Biochemist: How does this 73-residue minibinder sit on its target, a DUF4873 domain-containing protein from Nocardia?

Target: MRPNRHSPGGVAVVAARPSAPIVAATLRRNGFRDLTVLGSTRLAGDRPPPAVHTMDFDGAHDLWRLRSDDGTTTASVVILADADLDPRRIAGVGADLHTLLADGRVAHLGTAMHEMPNLFWTHSPAGANWPHYPVHARAEYAARCIAAMHRAGCTRIQVRRAVQHESARRWAADPRPGRRLPRPDRDHFDTTVAAERAPAYEYAGPAVLDAPGAELAVTVALNGHPDPIDGRYHWYGRLTSAEAGRLPDPGRGAVSLRVPGGEPAPGRLQERDPWGNLRIAGIGRPPFPLADNGIH

Starting design: MYKKPSKKVKRYMKRVIRDAFRRGDITRSRAKKLISSIDKNDGRGFFNFYERGDYPRRTKKELDYMYSRYFFR

Folding the sequences together gives this model.
Amino acid sequence: MRPNRHSPGGVAVVAARPSAPIVAATLRRNGFRDLTVLGSTRLAGDRPPPAVHTMDFDGAHDLWRLRSDDGTTTASVVILADADLDPRRIAGVGADLHTLLADGRVAHLGTAMHEMPNLFWTHSPAGANWPHYPVHARAEYAARCIAAMHRAGCTRIQVRRAVQHESARRWAADPRPGRRLPRPDRDHFDTTVAAERAPAYEYAGPAVLDAPGAELAVTVALNGHPDPIDGRYHWYGRLTSAEAGRLPDPGRGAVSLRVPGGEPAPGRLQERDPWGNLRIAGIGRPPFPLADNGIH
Amino acid sequence: MYKKPSKKVKRYMKRVIRDAFRRGDITRSRAKKLISSIDKNDGRGFFNFYERGDYPRRTKKELDYMYSRYFFR
């Protein structure tokens, strides 16, 4: 059973100033009817609506939780317009915005960040040196990204780390303001549903890594492939710690990997990939049962 | 950090990529960048161009295998 549809709507615009009507109008012109507009500061008046002060992404449900003194609102997508929120209180999938900004991260085209899924900016955070396209251009770009996620039947959209990095490199080398944004490129974003987030693997799940002097509980994602160069079956994949924290680096020595119900398979640890995952490879019988034909 | 694939391995990898392009599984621009990365022994560039895309499962497995087997130490 998987999520059978993504509900259109549930888009929130968070703003401190009247720029929210421009953003809201742009989103409505692009078909977003279930739109919530929230403040990030208290407005004047006898009974102003509560101001959002905290945002946390719920990775299990692909929703932002928007907190105020009066309670919590959820939204599947958030547009940060002219918002005056503490970056420490904007928490994505693994880091808060303050940490990302302190690390020098620059939003892709001033609109989206890796580790901040389902979040788009139409205004740069105070003090950030981001590409500063016009508000309506960034709002339209966001609307097109959201529509693409909906057409794909997905619940999460996130700019890829490499795409953001390249966008930041170009901005640093030539910090000229753009007037127009290109159409969003589907290859620049990861779109997923919560229930199908992991790529398809021959095996994904718990395993035990036997290394010299250590037996480590790990989580693995493994595949296999016949090699036309050497005529042998190869298996490979990535490992993460089953516990919080980073896997120890046991070096590149010979290891053995087993999955529940399977026999140990000899392998070799590789270096970490650009995402920080330790990788493993082996030749011959894999640690997992083969679901398809007998290319072994 | 990354391995330097042999000439024989490079021919194989480029054939796989050209076949994926012929099937329509990857764009011309993506195929050109992947092939360039192979010719330049650029394992990091190859990773950056293949990492995730809207590929059929077959093509994604082939690209991930080539990265893991022929570039990665």

Structural biologist: Binder helix 4 lies against target strands bearing Asp227, His234 and Tyr236. Helix 1 touches target Pro228 and Ile229, while helix 3 and the tail meet the target loop from Gln270 to Trp275. All structures and binding effects here are computed, not measured.

Biochemist: What does D64P do in helix 4?

Structural biologist: Predicted binding is much weaker. Binder Asp64 forms a salt bridge with target Arg279, and the variant has no reliable pose. Proline removes the charge and probably disrupts the helix.

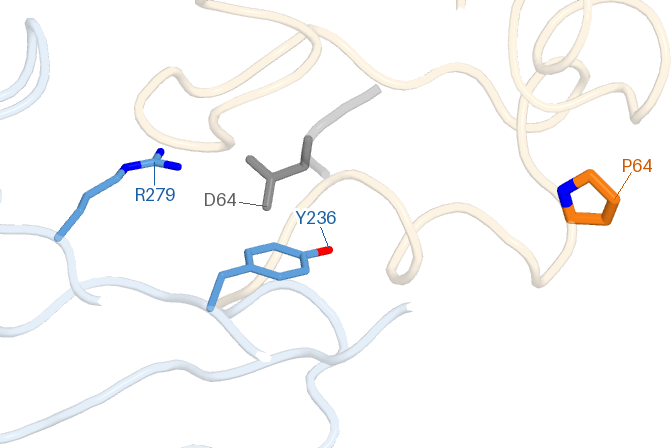
D64P overlaid on the parent pose near Tyr236 and Arg279, with the old side chain gray, the new one orange and target residues blue. Throughout, dashed lines are the polar contacts of just the one model drawn; the text counts only contacts that most of the models share.

Biochemist: And R69F?

Structural biologist: It is expected to reduce affinity sharply. Binder Arg69, in helix 4, pairs with target Asp227 and Asp230 and hydrogen-bonds to His234. Phenylalanine offers that acidic pocket no charge, which may be why placement becomes uncertain.

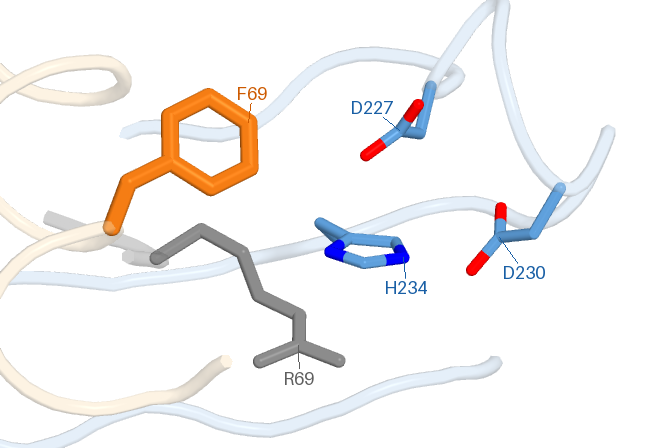
R69F with target Asp227, Asp230 and His234.

Biochemist: Next door, Y70L?

Structural biologist: Predicted binding is far weaker, with no dependable pose. Binder Tyr70 hydrogen-bonds to target Asp227, which leucine's side chain cannot do.

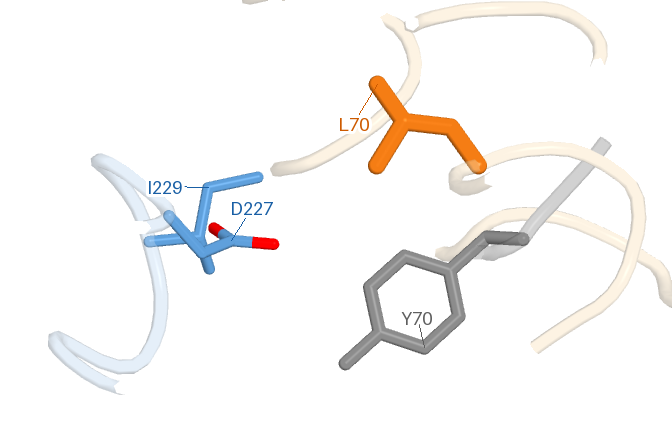
Y70L with target Asp227 and Ile229.

Biochemist: What about Y65F, also in helix 4?

Structural biologist: Predicted binding is weaker. Binder Tyr65 rests against target His225, Asp227, His234 and Tyr236 and hydrogen-bonds to Asp227. Phenylalanine keeps the ring yet yields no convincing complex, suggesting that the hydroxyl matters.

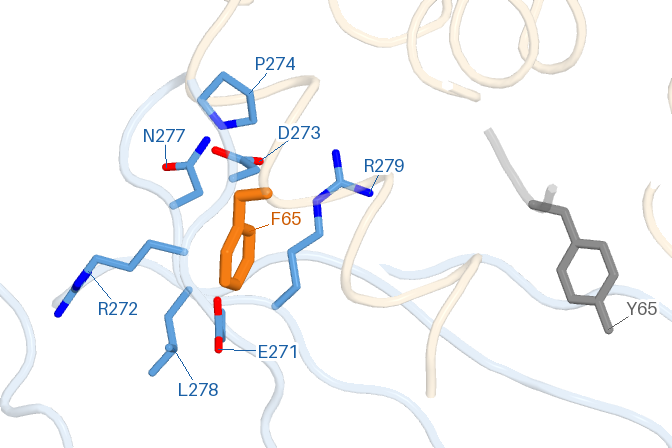
Y65F overlaid on the parent pose, with target Glu271 to Pro274 and Asn277 to Arg279.

Biochemist: In helix 1, Y12S?

Structural biologist: This is expected to reduce affinity. Binder Tyr12 covers target Pro228 and Ile229. Small, polar serine may offer them too little nonpolar surface, and its pose is unresolved.

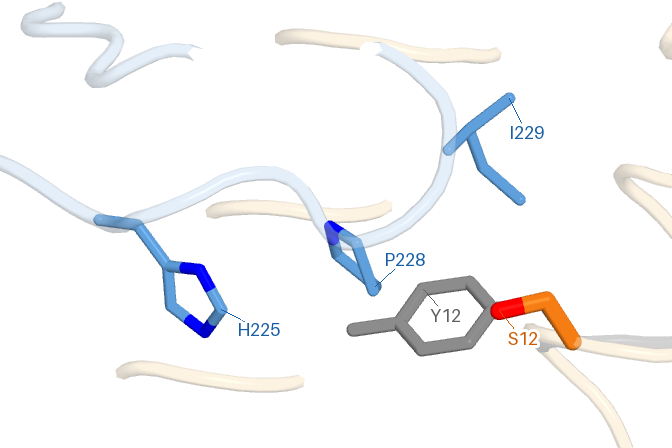
Y12S overlaid on the parent pose near target His225, Pro228 and Ile229.

Biochemist: How does Y12T+K61H+F72H fare?

Structural biologist: Predicted binding is about the same. In a shifted pose, binder Thr12 retains both of tyrosine's contacts. Binder His61 trades lysine's salt bridge with target Glu202 for hydrogen bonds to Tyr236 and the Gly224 backbone. In the tail, His72 loses contact with target Arg272 but bonds to the Glu271 backbone. These effects could offset one another.

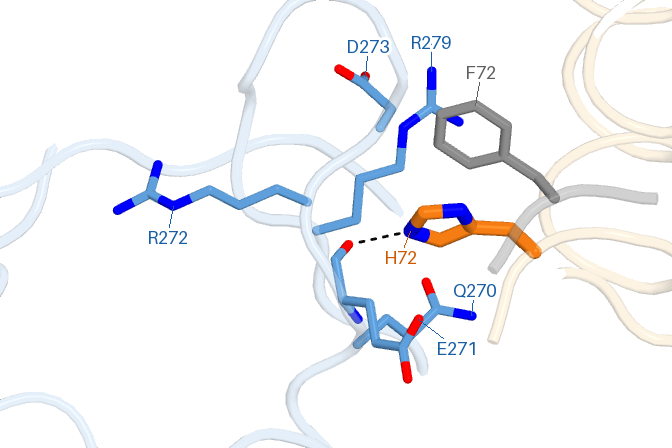
F72H with target Gln270 to Asp273 and Arg279.

Biochemist: And Y12H alone?

Structural biologist: Expected affinity is essentially unchanged. The pose shifts, and binder His12 keeps target Ile229 but loses Pro228. Tyrosine seems replaceable here, perhaps by side chains with more packing surface than serine.

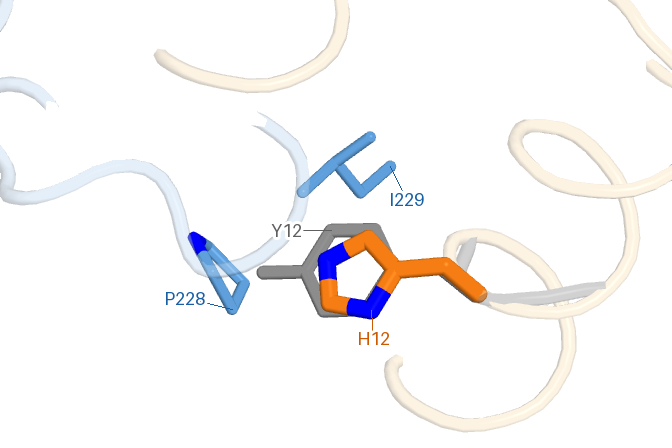
Y12H with target Pro228 and Ile229, the old binder overlaid on the new pose.

Biochemist: What comes of F47Y+R52E+D64N?

Structural biologist: Predicted binding is much weaker, and placement is unreliable. In helix 3, binder Phe47 lies against target Pro274 and Trp275, while Arg52 has no steady partner. Asn64 lacks the charge that pairs with target Arg279, a plausible cause, though no substitution is isolated.

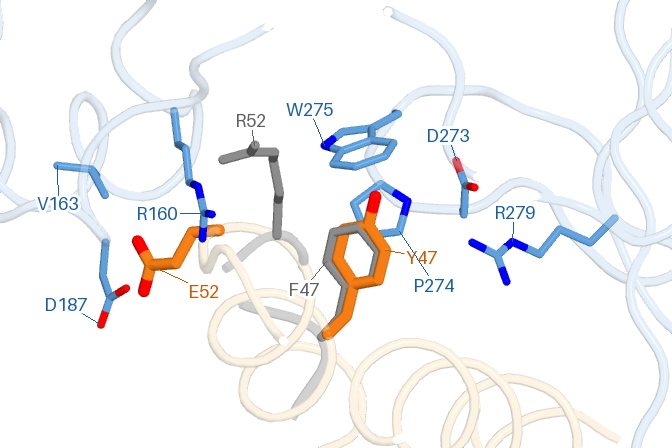
R52E and F47Y overlaid on the parent pose, with target residues including Pro274, Trp275 and Arg279.

Biochemist: Back in helix 1, V9A?

Structural biologist: It is expected to enhance affinity and joins the parent sequence. Binder Val9 has no consistent target contact, and alanine only grazes target Ile229 in a shifted pose. That hardly explains the gain, although alanine generally suits helices better.

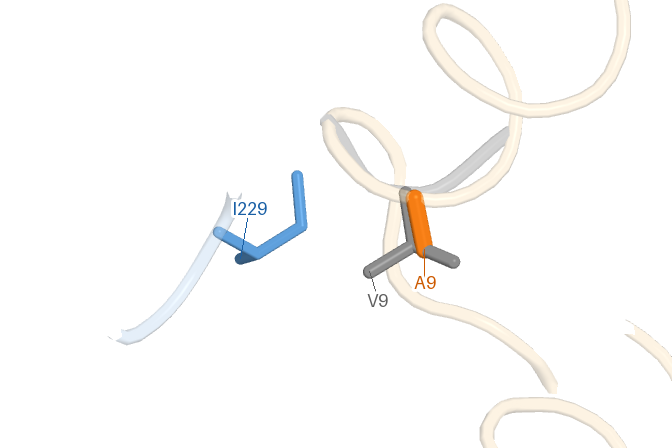
V9A with target Ile229, the old binder overlaid on the new pose.

Biochemist: What about S68D in helix 4?

Structural biologist: Predicted binding is weaker. Aspartate still touches target Tyr236 but loses serine's backbone hydrogen bond to Gln270. Binder Asp64 also loses salt bridges with target Arg238 and Arg279, and binder Tyr50 its hydrogen bond to Arg279. A larger, charged side chain may disturb this network.

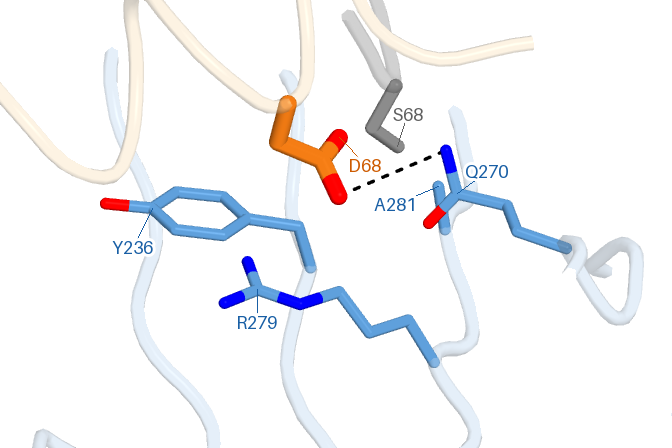
S68D with target Tyr236, Gln270, Arg279 and Ala281.

Biochemist: And K8R in helix 1?

Structural biologist: Predicted binding holds roughly level. Both side chains lean on target Ile229, presumably through their nonpolar stems.

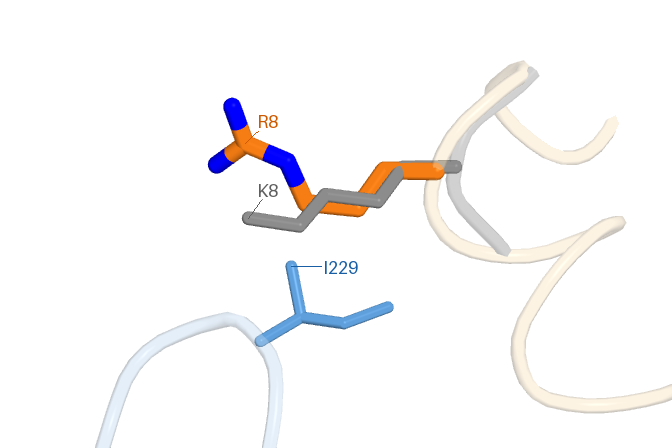
K8R with target Ile229.

Biochemist: In the opening loop, Y2M?

Structural biologist: A large drop in affinity is expected, with no trustworthy pose. Binder Tyr2 merely brushes target Pro274, so the contacts do not explain it.

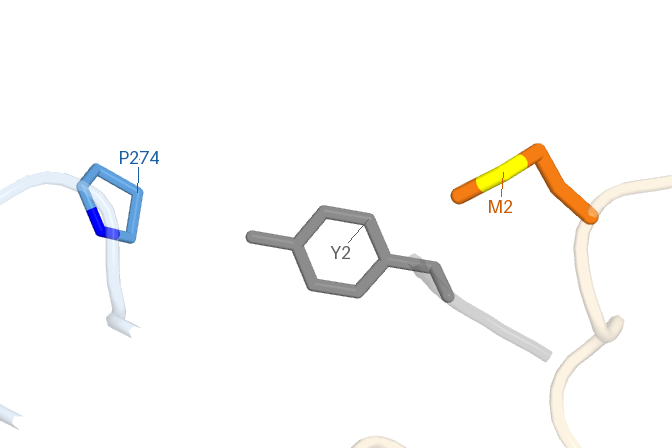
Y2M overlaid on the parent pose near target Pro274.

Biochemist: At the other end, F72K?

Structural biologist: Predicted binding is weaker. Binder Phe72 lies against target Gln270, Asp273 and Arg279. Lysine keeps Gln270 and bonds to the Glu271 backbone but leaves the other two. Its positive charge may be unwelcome near Arg279.

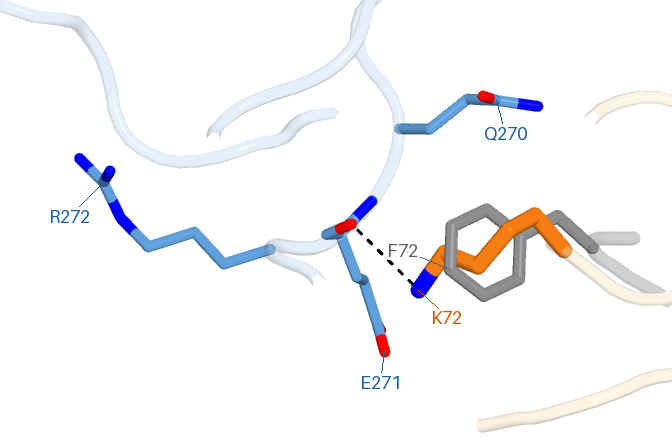
F72K with target Gln270, Glu271 and Arg272, the old binder overlaid on the new pose.

Biochemist: How about R52E+R57Q+Y67S?

Structural biologist: Predicted binding is stronger, and all three enter the parent sequence. In helix 4, binder Gln57 keeps arginine's hydrogen bond to the target Ala198 backbone and adds bonds to Ala195 and Glu196. Binder Glu52 has less contact than arginine with target Trp275, and Ser67 gives up tyrosine's packing against target Asp273 and Arg279. The pose shifts, bringing binder Arg58 onto target Val193. The added bonds may help, but the credit cannot be divided.

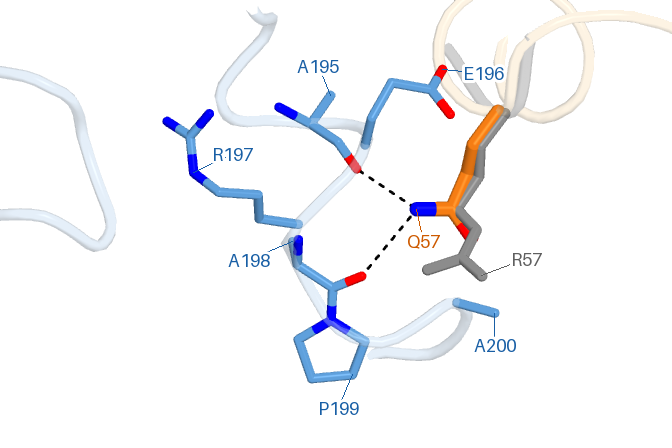
R57Q with target Ala195 to Ala200.

Biochemist: Then R58V?

Structural biologist: It is expected to reduce affinity greatly, and the pose becomes doubtful. Binder Arg58 reaches the target Gly153 backbone and lies against Val193. Valine is probably too short, and its side chain cannot hydrogen-bond.

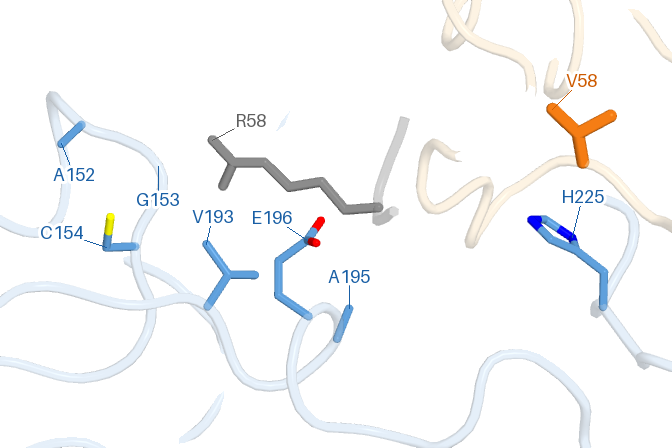
R58V overlaid on the parent pose, with target residues including Gly153, Val193 and Glu196.

Biochemist: What does R15Q+E51N+E52F do?

Structural biologist: Predicted binding is far weaker, without a credible pose. In the parent sequence, binder Arg15 skims target Met1, while binder Glu51 packs against target Trp275 and Glu52 grazes it. Disturbing that patch could matter, but the cause is unresolved.

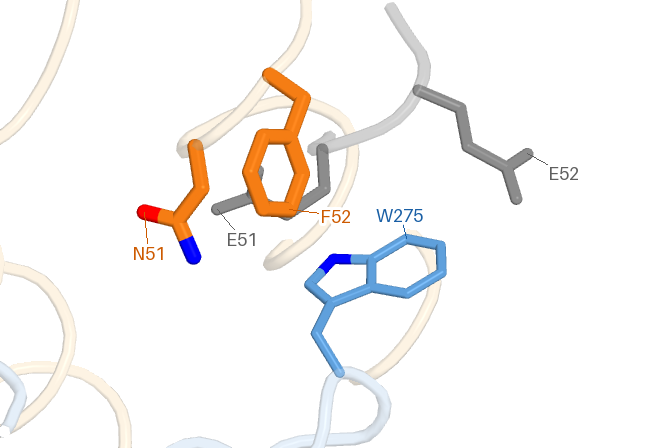
E51N and E52F overlaid on the parent pose near target Trp275.

Biochemist: And F72L?

Structural biologist: This is expected to enhance affinity and is kept. Leucine drops the contact with target Asp273 but retains Gln270, Glu271 and Arg279. Binder Tyr50 gains contact with target Trp275, while binder Arg44 leaves target Pro274. With histidine tolerated in combination and lysine disfavored, the site may want uncharged bulk without needing a ring.

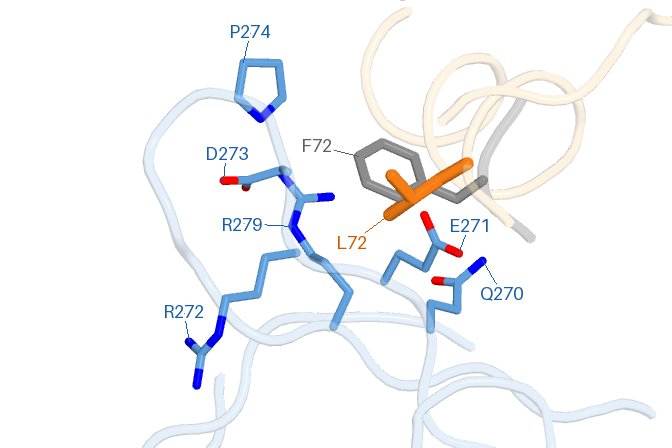
F72L with target Gln270 to Pro274 and Arg279.

Biochemist: Which design is best overall?

Structural biologist: The one carrying V9A+R52E+R57Q+Y67S+F72L. Its modelled interface is confident, and predicted binding is much stronger than at the start.

Final design: MYKKPSKKAKRYMKRVIRDAFRRGDITRSRAKKLISSIDKNDGRGFFNFYEEGDYPQRTKKELDYMSSRYFLR

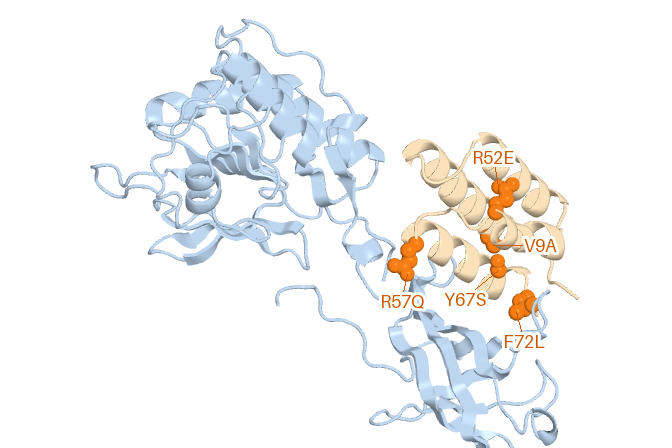
The final complex, target pale blue and binder pale orange, with substituted side chains as orange spheres.

Biochemist: So what does this target want?

Structural biologist: The predictions favor an intact helix 4 presenting Tyr65, Arg69 and Tyr70 to target Asp227, with Arg69 also reaching target Asp230. They favor acidic binder Asp64 opposite target Arg279, small Ser68 beside target Tyr236, and long Arg58 reaching the target Gly153 backbone. Binder Gln57 also bonds to target backbone, though its benefit is not isolated.

Around that core, they favor leucine at binder position 72, alanine at 9, and enough bulk at 12 to touch target Pro228 or Ile229. Binder Phe47 and Tyr50 cover target Trp275, and binder Tyr2 seems worth keeping. They disfavor proline at binder position 64, aspartate at 68, lysine at 72, serine at 12, and nonpolar replacements for the hydrogen-bonding side chains at 58, 65, 69 and 70.